A lone tryptophan sat on a helix of the target, a PqqD family protein from Neoroseomonas, amid the prolines, greasy side chains and glutamates facing a nanobody binder. All structures and changes in binding described here came from computation, not experiment.

Target: MTVSISVFCPTDCFRLEPGVRLRPVPELGHCLAYTPARPALHRLNPSAWLLAELADGRPLAAIAADFGEAMAEIGGEAKLSDVEAALVGLIELGIVGKLATPATEGSQNA

Starting binder: EVQLVESGGGLVQAGGSLRLSCVASGITFGIGALAWYRQPPGNERDWVATIIFTRTFYADSVKGRFTVSRDNAKNTLYLQMNSLEPEDTATYYCWDWFNDIWGQGTLVTVSS

Modelled complex:
Amino acid sequence: MTVSISVFCPTDCFRLEPGVRLRPVPELGHCLAYTPARPALHRLNPSAWLLAELADGRPLAAIAADFGEAMAEIGGEAKLSDVEAALVGLIELGIVGKLATPATEGSQNA
Amino acid sequence: EVQLVESGGGLVQAGGSLRLSCVASGITFGIGALAWYRQPPGNERDWVATIIFTRTFYADSVKGRFTVSRDNAKNTLYLQMNSLEPEDTATYYCWDWFNDIWGQGTLVTVSS
């Protein structure tokens, strides 16, 4: 557990790890993610699935904004902390990675 | 107490249209996925359509003819069925993935 309120900076960028494949299974309300570097199939619930799709190199601020907009359109809401927790989970599974920046010392949570 | 109630089924001629409704009572629809399934007489239950957030997905057999939508203010899921064929005859069920609950079904009969 970190001391900070936020796990990531708003400018931290995220994308799928190399070779990860997403296969929608709308019949069952989820998406399968295949992680070739650590071979496994992971079941992503609808929220995790949306977050994985939003992880296209854009910064956390944009991910959180777009996720929040999608939640609002269906009468829900999302806290930044929930988005961050979900991203941490996706990183731990090897589905999403935080992109390195030249000025940072790298991700401490990836 | 929590239940999904489908309505709008009935007898319709081939080529006709029906709109099915699914109303959640005792709870609001969950955030995740909402889906329509159907069970033709004497057959297994088949997936028809899913709405996840604002994205919609359809089985190949209904693509272009059926439209799934939701009205959050009315806590209602819809299935607009156009160009109905006798093969669409089935009991139609709605499913709320988040709450893992199903409706009791509404019968649609398409006569040739």

Numbering ran sequentially along each chain, without an antibody scheme. The tryptophan, target W49, met binder I52 and F57. In the same binder loop, CDR2, F53 lay against target P46, S47, L50, A70, M71 and I74, while R55 formed a salt bridge with target E53. This design was the first baseline.

## Step 1

The mutant with G to E at position 32 and F to D at position 53 looked like a large setback in predicted binding. No reliable complex emerged. Putting a carboxylate against a mostly hydrophobic patch was probably costly, although the mutations were not tested separately. Both were discarded.

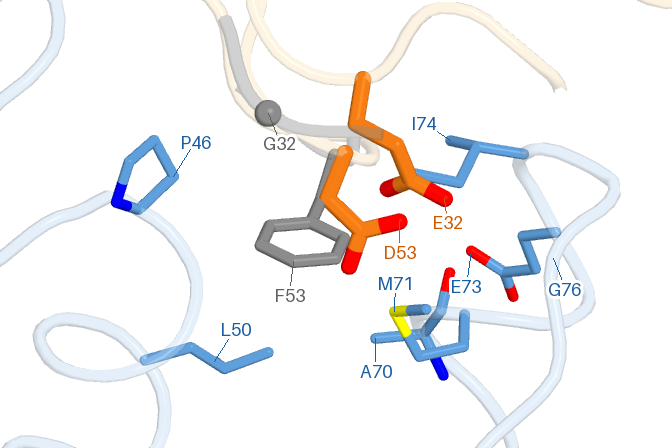
G to E at 32 and F to D at 53, overlaid on the earlier pose, with old side chains gray, new ones orange and target residues, including P46, L50 and M71, blue. Throughout, dashed lines are the polar contacts of just the one model drawn; the text follows the consensus of the predictions, so the two can differ.

## Step 2

Computationally, the binder carrying I to D at position 31 and G to Q at position 32 bound more favorably than the baseline. D31 surrendered most of the isoleucine's packing against target M71 and I74. However, where glycine had only grazed target P46, Q32 rested against it and hydrogen-bonded to target S47, plausibly outweighing the loss. This became the baseline.

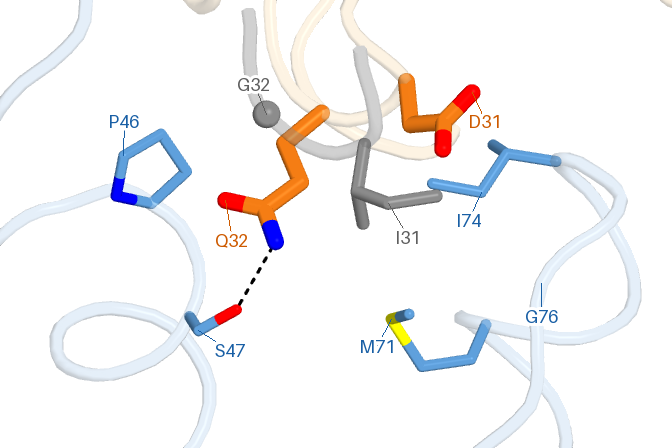
I to D at 31 and G to Q at 32, near target P46, S47, M71 and I74.

## Step 3

The variant with F to T at position 29 and G to T at position 30 probably bound better, according to the prediction. Neither original residue had held a steady contact. T29 now brushed target I74 and G75, and T30 settled against target G76, whose lack of a side chain may have allowed a close approach. Both mutations were kept.

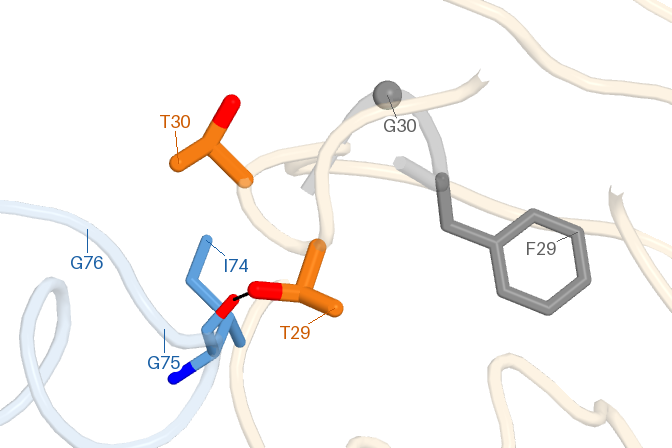
F to T at 29 and G to T at 30 beside target I74, G75 and G76, with the old binder overlaid on the new pose.

## Step 4

With T to V at position 29 and R to Y at position 55, the binder's predicted grip was far weaker. Position 29 remained marginal. Y55 leaned on target L50 but lost the salt bridge to target E53, suggesting that packing could not replace charge pairing, even with binder F57 newly reaching target P24. The baseline stood.

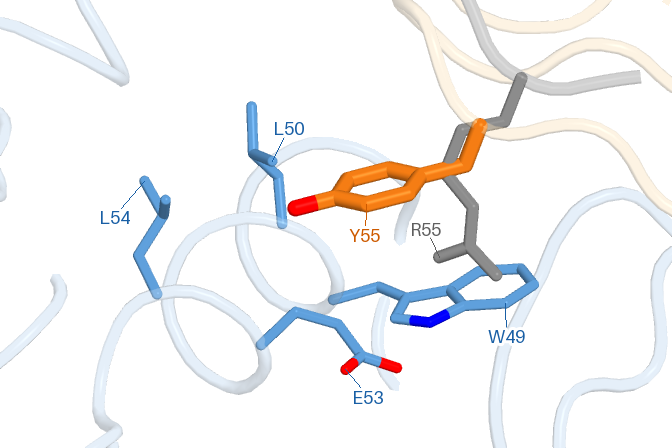
R to Y at 55, with target W49, L50 and E53.

## Step 5

The mutant with T to D at position 30 and F to P at position 57 looked far worse in the modelling and was dropped. Its placement was uncertain, leaving no contacts to compare. Proline may have distorted the backbone while removing the ring that had covered target P26 and W49.

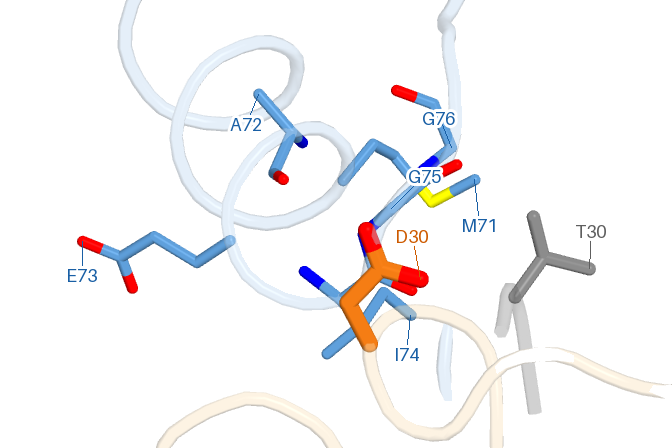
T to D at 30, overlaid on the earlier pose near target I74, G75 and G76.

## Step 6

Computationally, the binder carrying T to A at position 50, F to W at position 57 and W to Q at position 97 bound more favorably than the baseline. A50 still touched target P26 but lost the hydrogen bond to its backbone. Q97 gave up the tryptophan's contacts with target N45 and P46, instead hydrogen-bonding to the backbone of target P26 and E27 and lying against L28 and G29.

The larger W57 added target P24 to P26 and W49, and binder I52 also reached P26. Broader ring coverage and an amide suited to exposed backbone may both have helped. All three mutations entered the baseline.

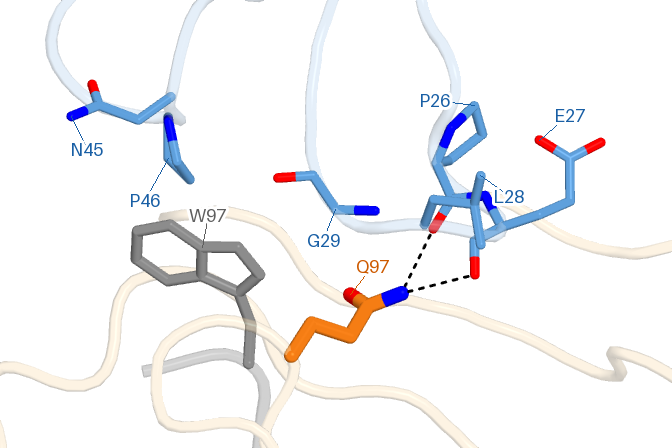
W to Q at 97, with target P26 through G29, N45 and P46.

## Step 7

The variant with I to L at position 52, F to I at position 53 and Q to R at position 97 was predicted to bind much worse. L52 lost target P26, and I53 lost target L50. R97 exchanged the glutamine's backbone bonds for bonding to target L28 and approached target R43, a likely repulsion. Binder D31 also took over Q32's contacts. Nothing was kept.

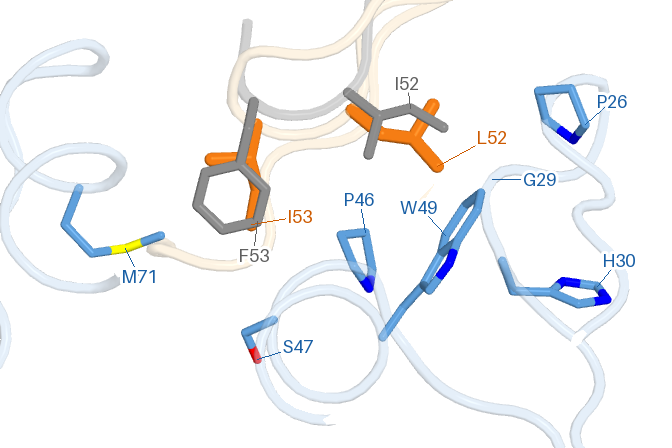
I to L at 52 and F to I at 53, with target P26, P46, W49 and M71.

## Step 8

With T to F at position 29 and Q to D at position 32, the modelled grip weakened greatly. T29 had no steady contact in this baseline, and F29 merely skimmed target I74. The shorter, charged D32 lost target P46 and S47, and binder Q97 lost its bond to target E27. New contacts, including binder D31 bonding to target S47, apparently could not compensate. The baseline remained.

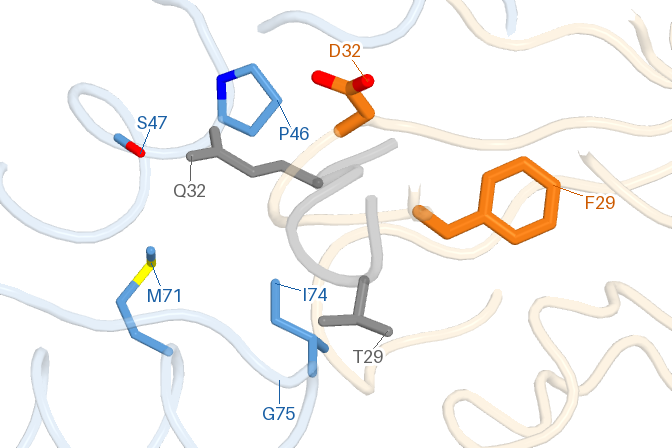
T to F at 29 and Q to D at 32, near target P46, S47 and I74.

## Step 9

The mutant with Q to Y at position 32, F to Y at position 53 and Q to T at position 97 looked like a setback in predicted binding. Y53 retained most of the ring's packing and bonded to the backbone of target S47. Y32 and T97, however, lost both glutamines' hydrogen bonds, which may explain the decline. The variant was set aside.

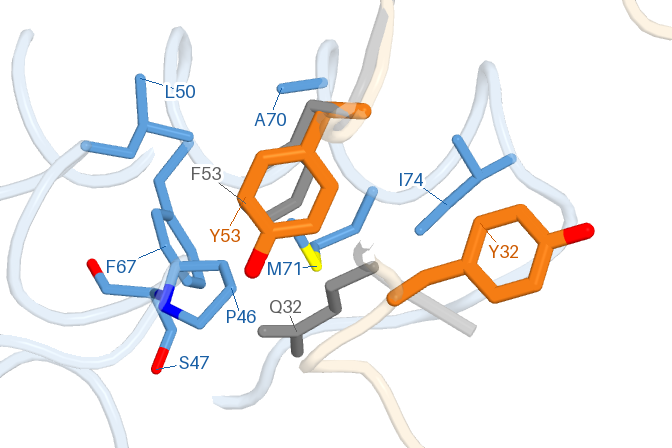
Q to Y at 32 and F to Y at 53, with target P46, S47, L50 and M71.

## Step 10

Computationally, the binder carrying Q to M at position 32 and W to V at position 57 bound far less favorably than the baseline and was rejected. No dependable structure showed why. Methionine lacked the amide that had engaged target S47, and valine was presumably too small to span target P24, P26 and W49.

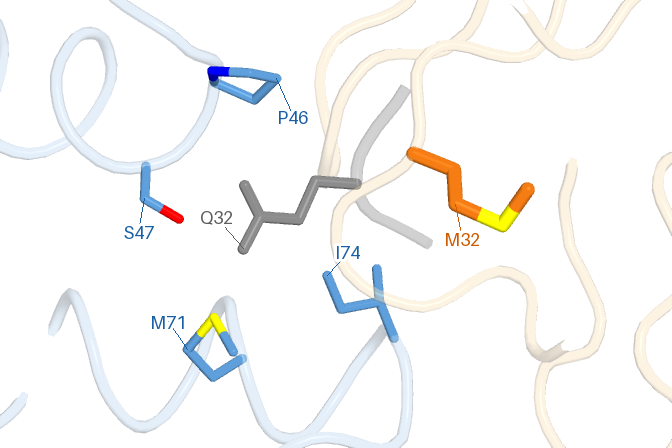
Q to M at 32, near target P46, S47, M71 and I74.

## Step 11

The variant with T to F at position 29, F to A at position 53 and Q to S at position 97 was expected to bind much worse. It could not be placed with confidence. Shortening residues 53 and 97 plausibly removed both hydrophobic packing and backbone hydrogen bonds. The baseline was unchanged.

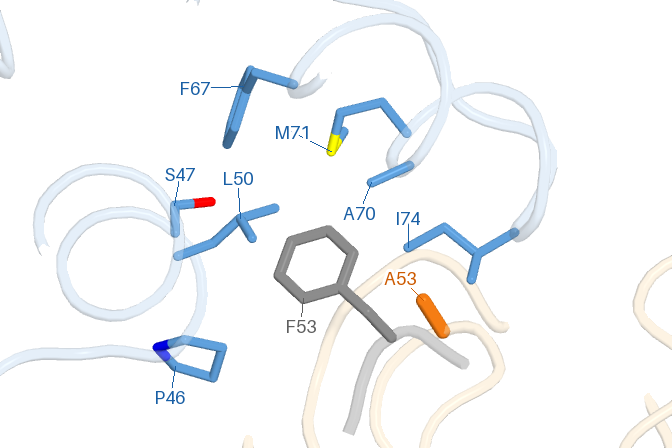
F to A at 53, overlaid on the earlier pose beside target L50, F67, M71 and I74.

## Step 12

With F to L at position 53 and R to Y at position 55, the predicted grip was far poorer. L53 no longer reached target S47 or A70, and Y55 again traded the salt bridge for contact with target L50. Binder Q32 also lost its contacts, with D31 bonding to target S47 instead. Hydrophobicity alone seemed insufficient, and neither mutation was retained.

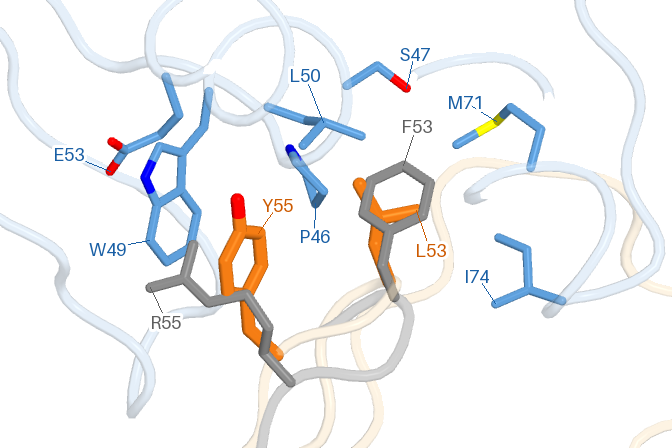
F to L at 53 and R to Y at 55, with target S47, L50 and E53.

## Step 13

The mutant with D to F at position 31 and I to R at position 52 looked weaker in the modelling and was discarded. F31, like aspartate, only grazed target I74. R52 gained a salt bridge to target E53 but lost target P26 and G29. Since binder R55 already paired with that glutamate, another positive charge may have added little.

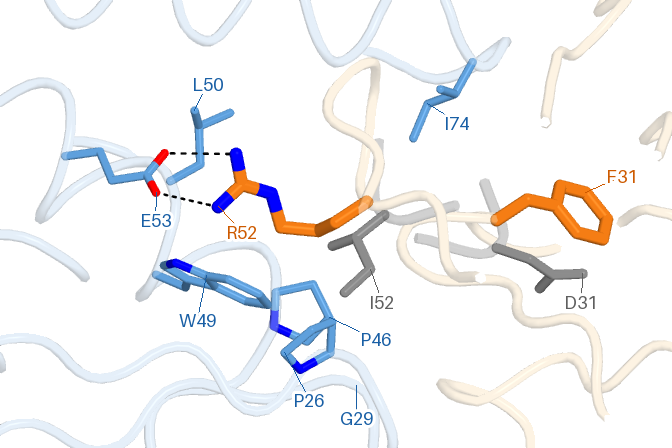
D to F at 31 and I to R at 52, with target P26, G29, E53 and I74.

## Step 14

Computationally, the binder carrying T to Y at position 29 and R to L at position 55 bound far less favorably than the baseline. Y29 gained only a glancing touch on target I74, while L55 held no lasting contact. Loss of the bridge to target E53 was again the likely cause. Both mutations were dropped.

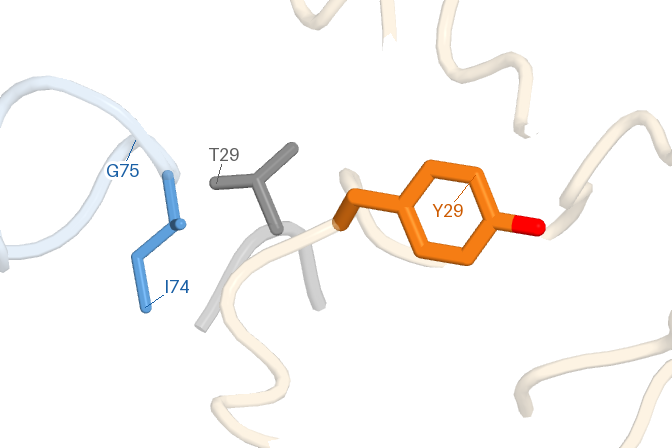
T to Y at 29, beside target I74 and G75.

## Step 15

The variant with T to I at position 29, D to R at position 31 and Q to N at position 97 probably bound worse, by prediction. Positions 29 and 31 stayed peripheral. N97 bonded to the backbone of target L28 instead of P26 and E27, suggesting that the amide's reach mattered. The baseline held.

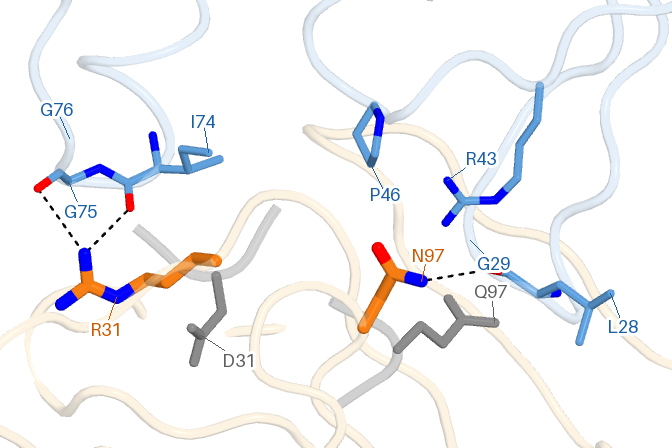
D to R at 31 and Q to N at 97, with target L28, G29 and I74.

## Step 16

With T to L at position 29 and W to F at position 57, the computed grip weakened sharply. L29 only brushed target I74, and F57 kept target P26 and W49 but lost P24. Binder Q32 also lost its bond to the backbone of target S47, and binder W95 left target L28, suggesting a wider loosening. Neither mutation was kept.

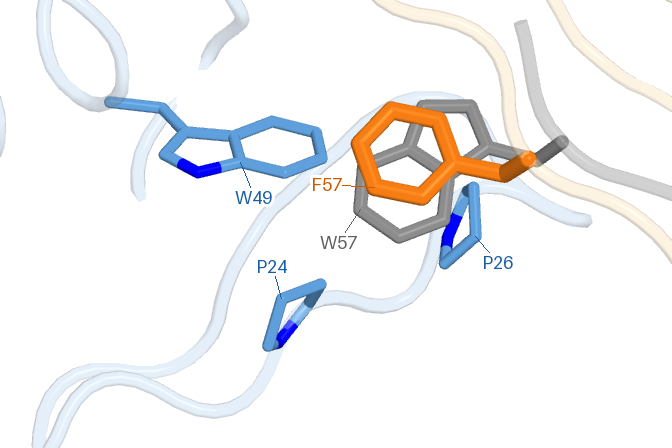
W to F at 57, with target P24, P26 and W49.

## Step 17

The mutant with T to Y at position 30 and W to F at position 57 looked like a loss in predicted binding and was rejected. Y30 left target G76 and scarcely met I74. Once more, F57 missed target P24 and binder Q32 lost its backbone bond. This repetition pointed toward the larger ring's value, though that mutation was never tested alone.

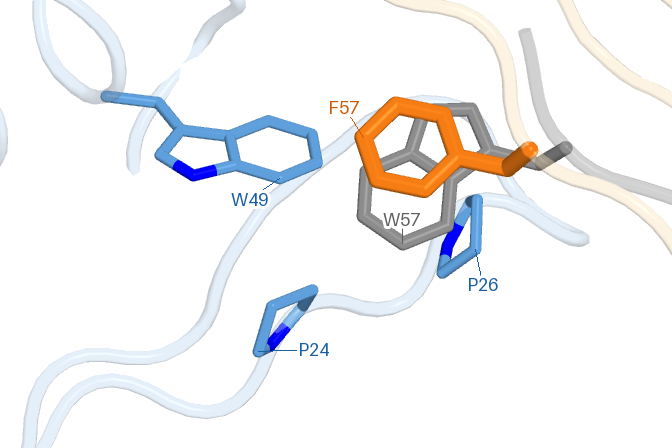
W to F at 57, beside target P24, P26 and W49.

## The resulting design

The best design came from step 6 and included the mutations of steps 2 and 3. It was predicted to bind far better than the start, with a confidently modelled interface.

Final binder: EVQLVESGGGLVQAGGSLRLSCVASGITTTDQALAWYRQPPGNERDWVAAIIFTRTWYADSVKGRFTVSRDNAKNTLYLQMNSLEPEDTATYYCWDQFNDIWGQGTLVTVSS

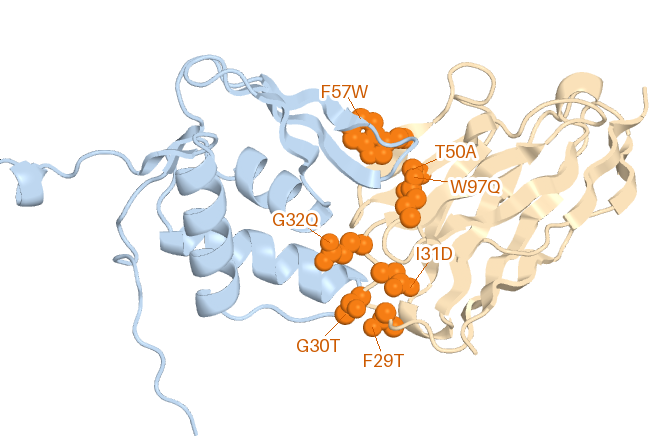
The final complex, with the target pale blue, the binder pale orange and side chains differing from the start as orange spheres.

Because mutations always came in groups, individual preferences remained inferences. The predictions favored a hydrophobic center on the binder: F53 against the helical patch around target L50 and M71, I52 against target P26, G29, P46 and W49, and a broad W57 across target P24, P26 and W49.

Around that center, they favored positively charged R55 opposite target E53 and long, neutral amides, with Q32 reaching target S47 and Q97 reaching the backbone of target P26 and E27. Small binder residues T30 and A50 fitted alongside, while the unmutated Y37, W47, R70, N72 and W95 supplied further contacts. Binder positions 29 and 31 touched little.

The predictions argued against removing the charge at binder position 55, shrinking the rings at 53 or 57, replacing either glutamine, introducing charge at 52 or 53, or bringing an arginine close to target R43.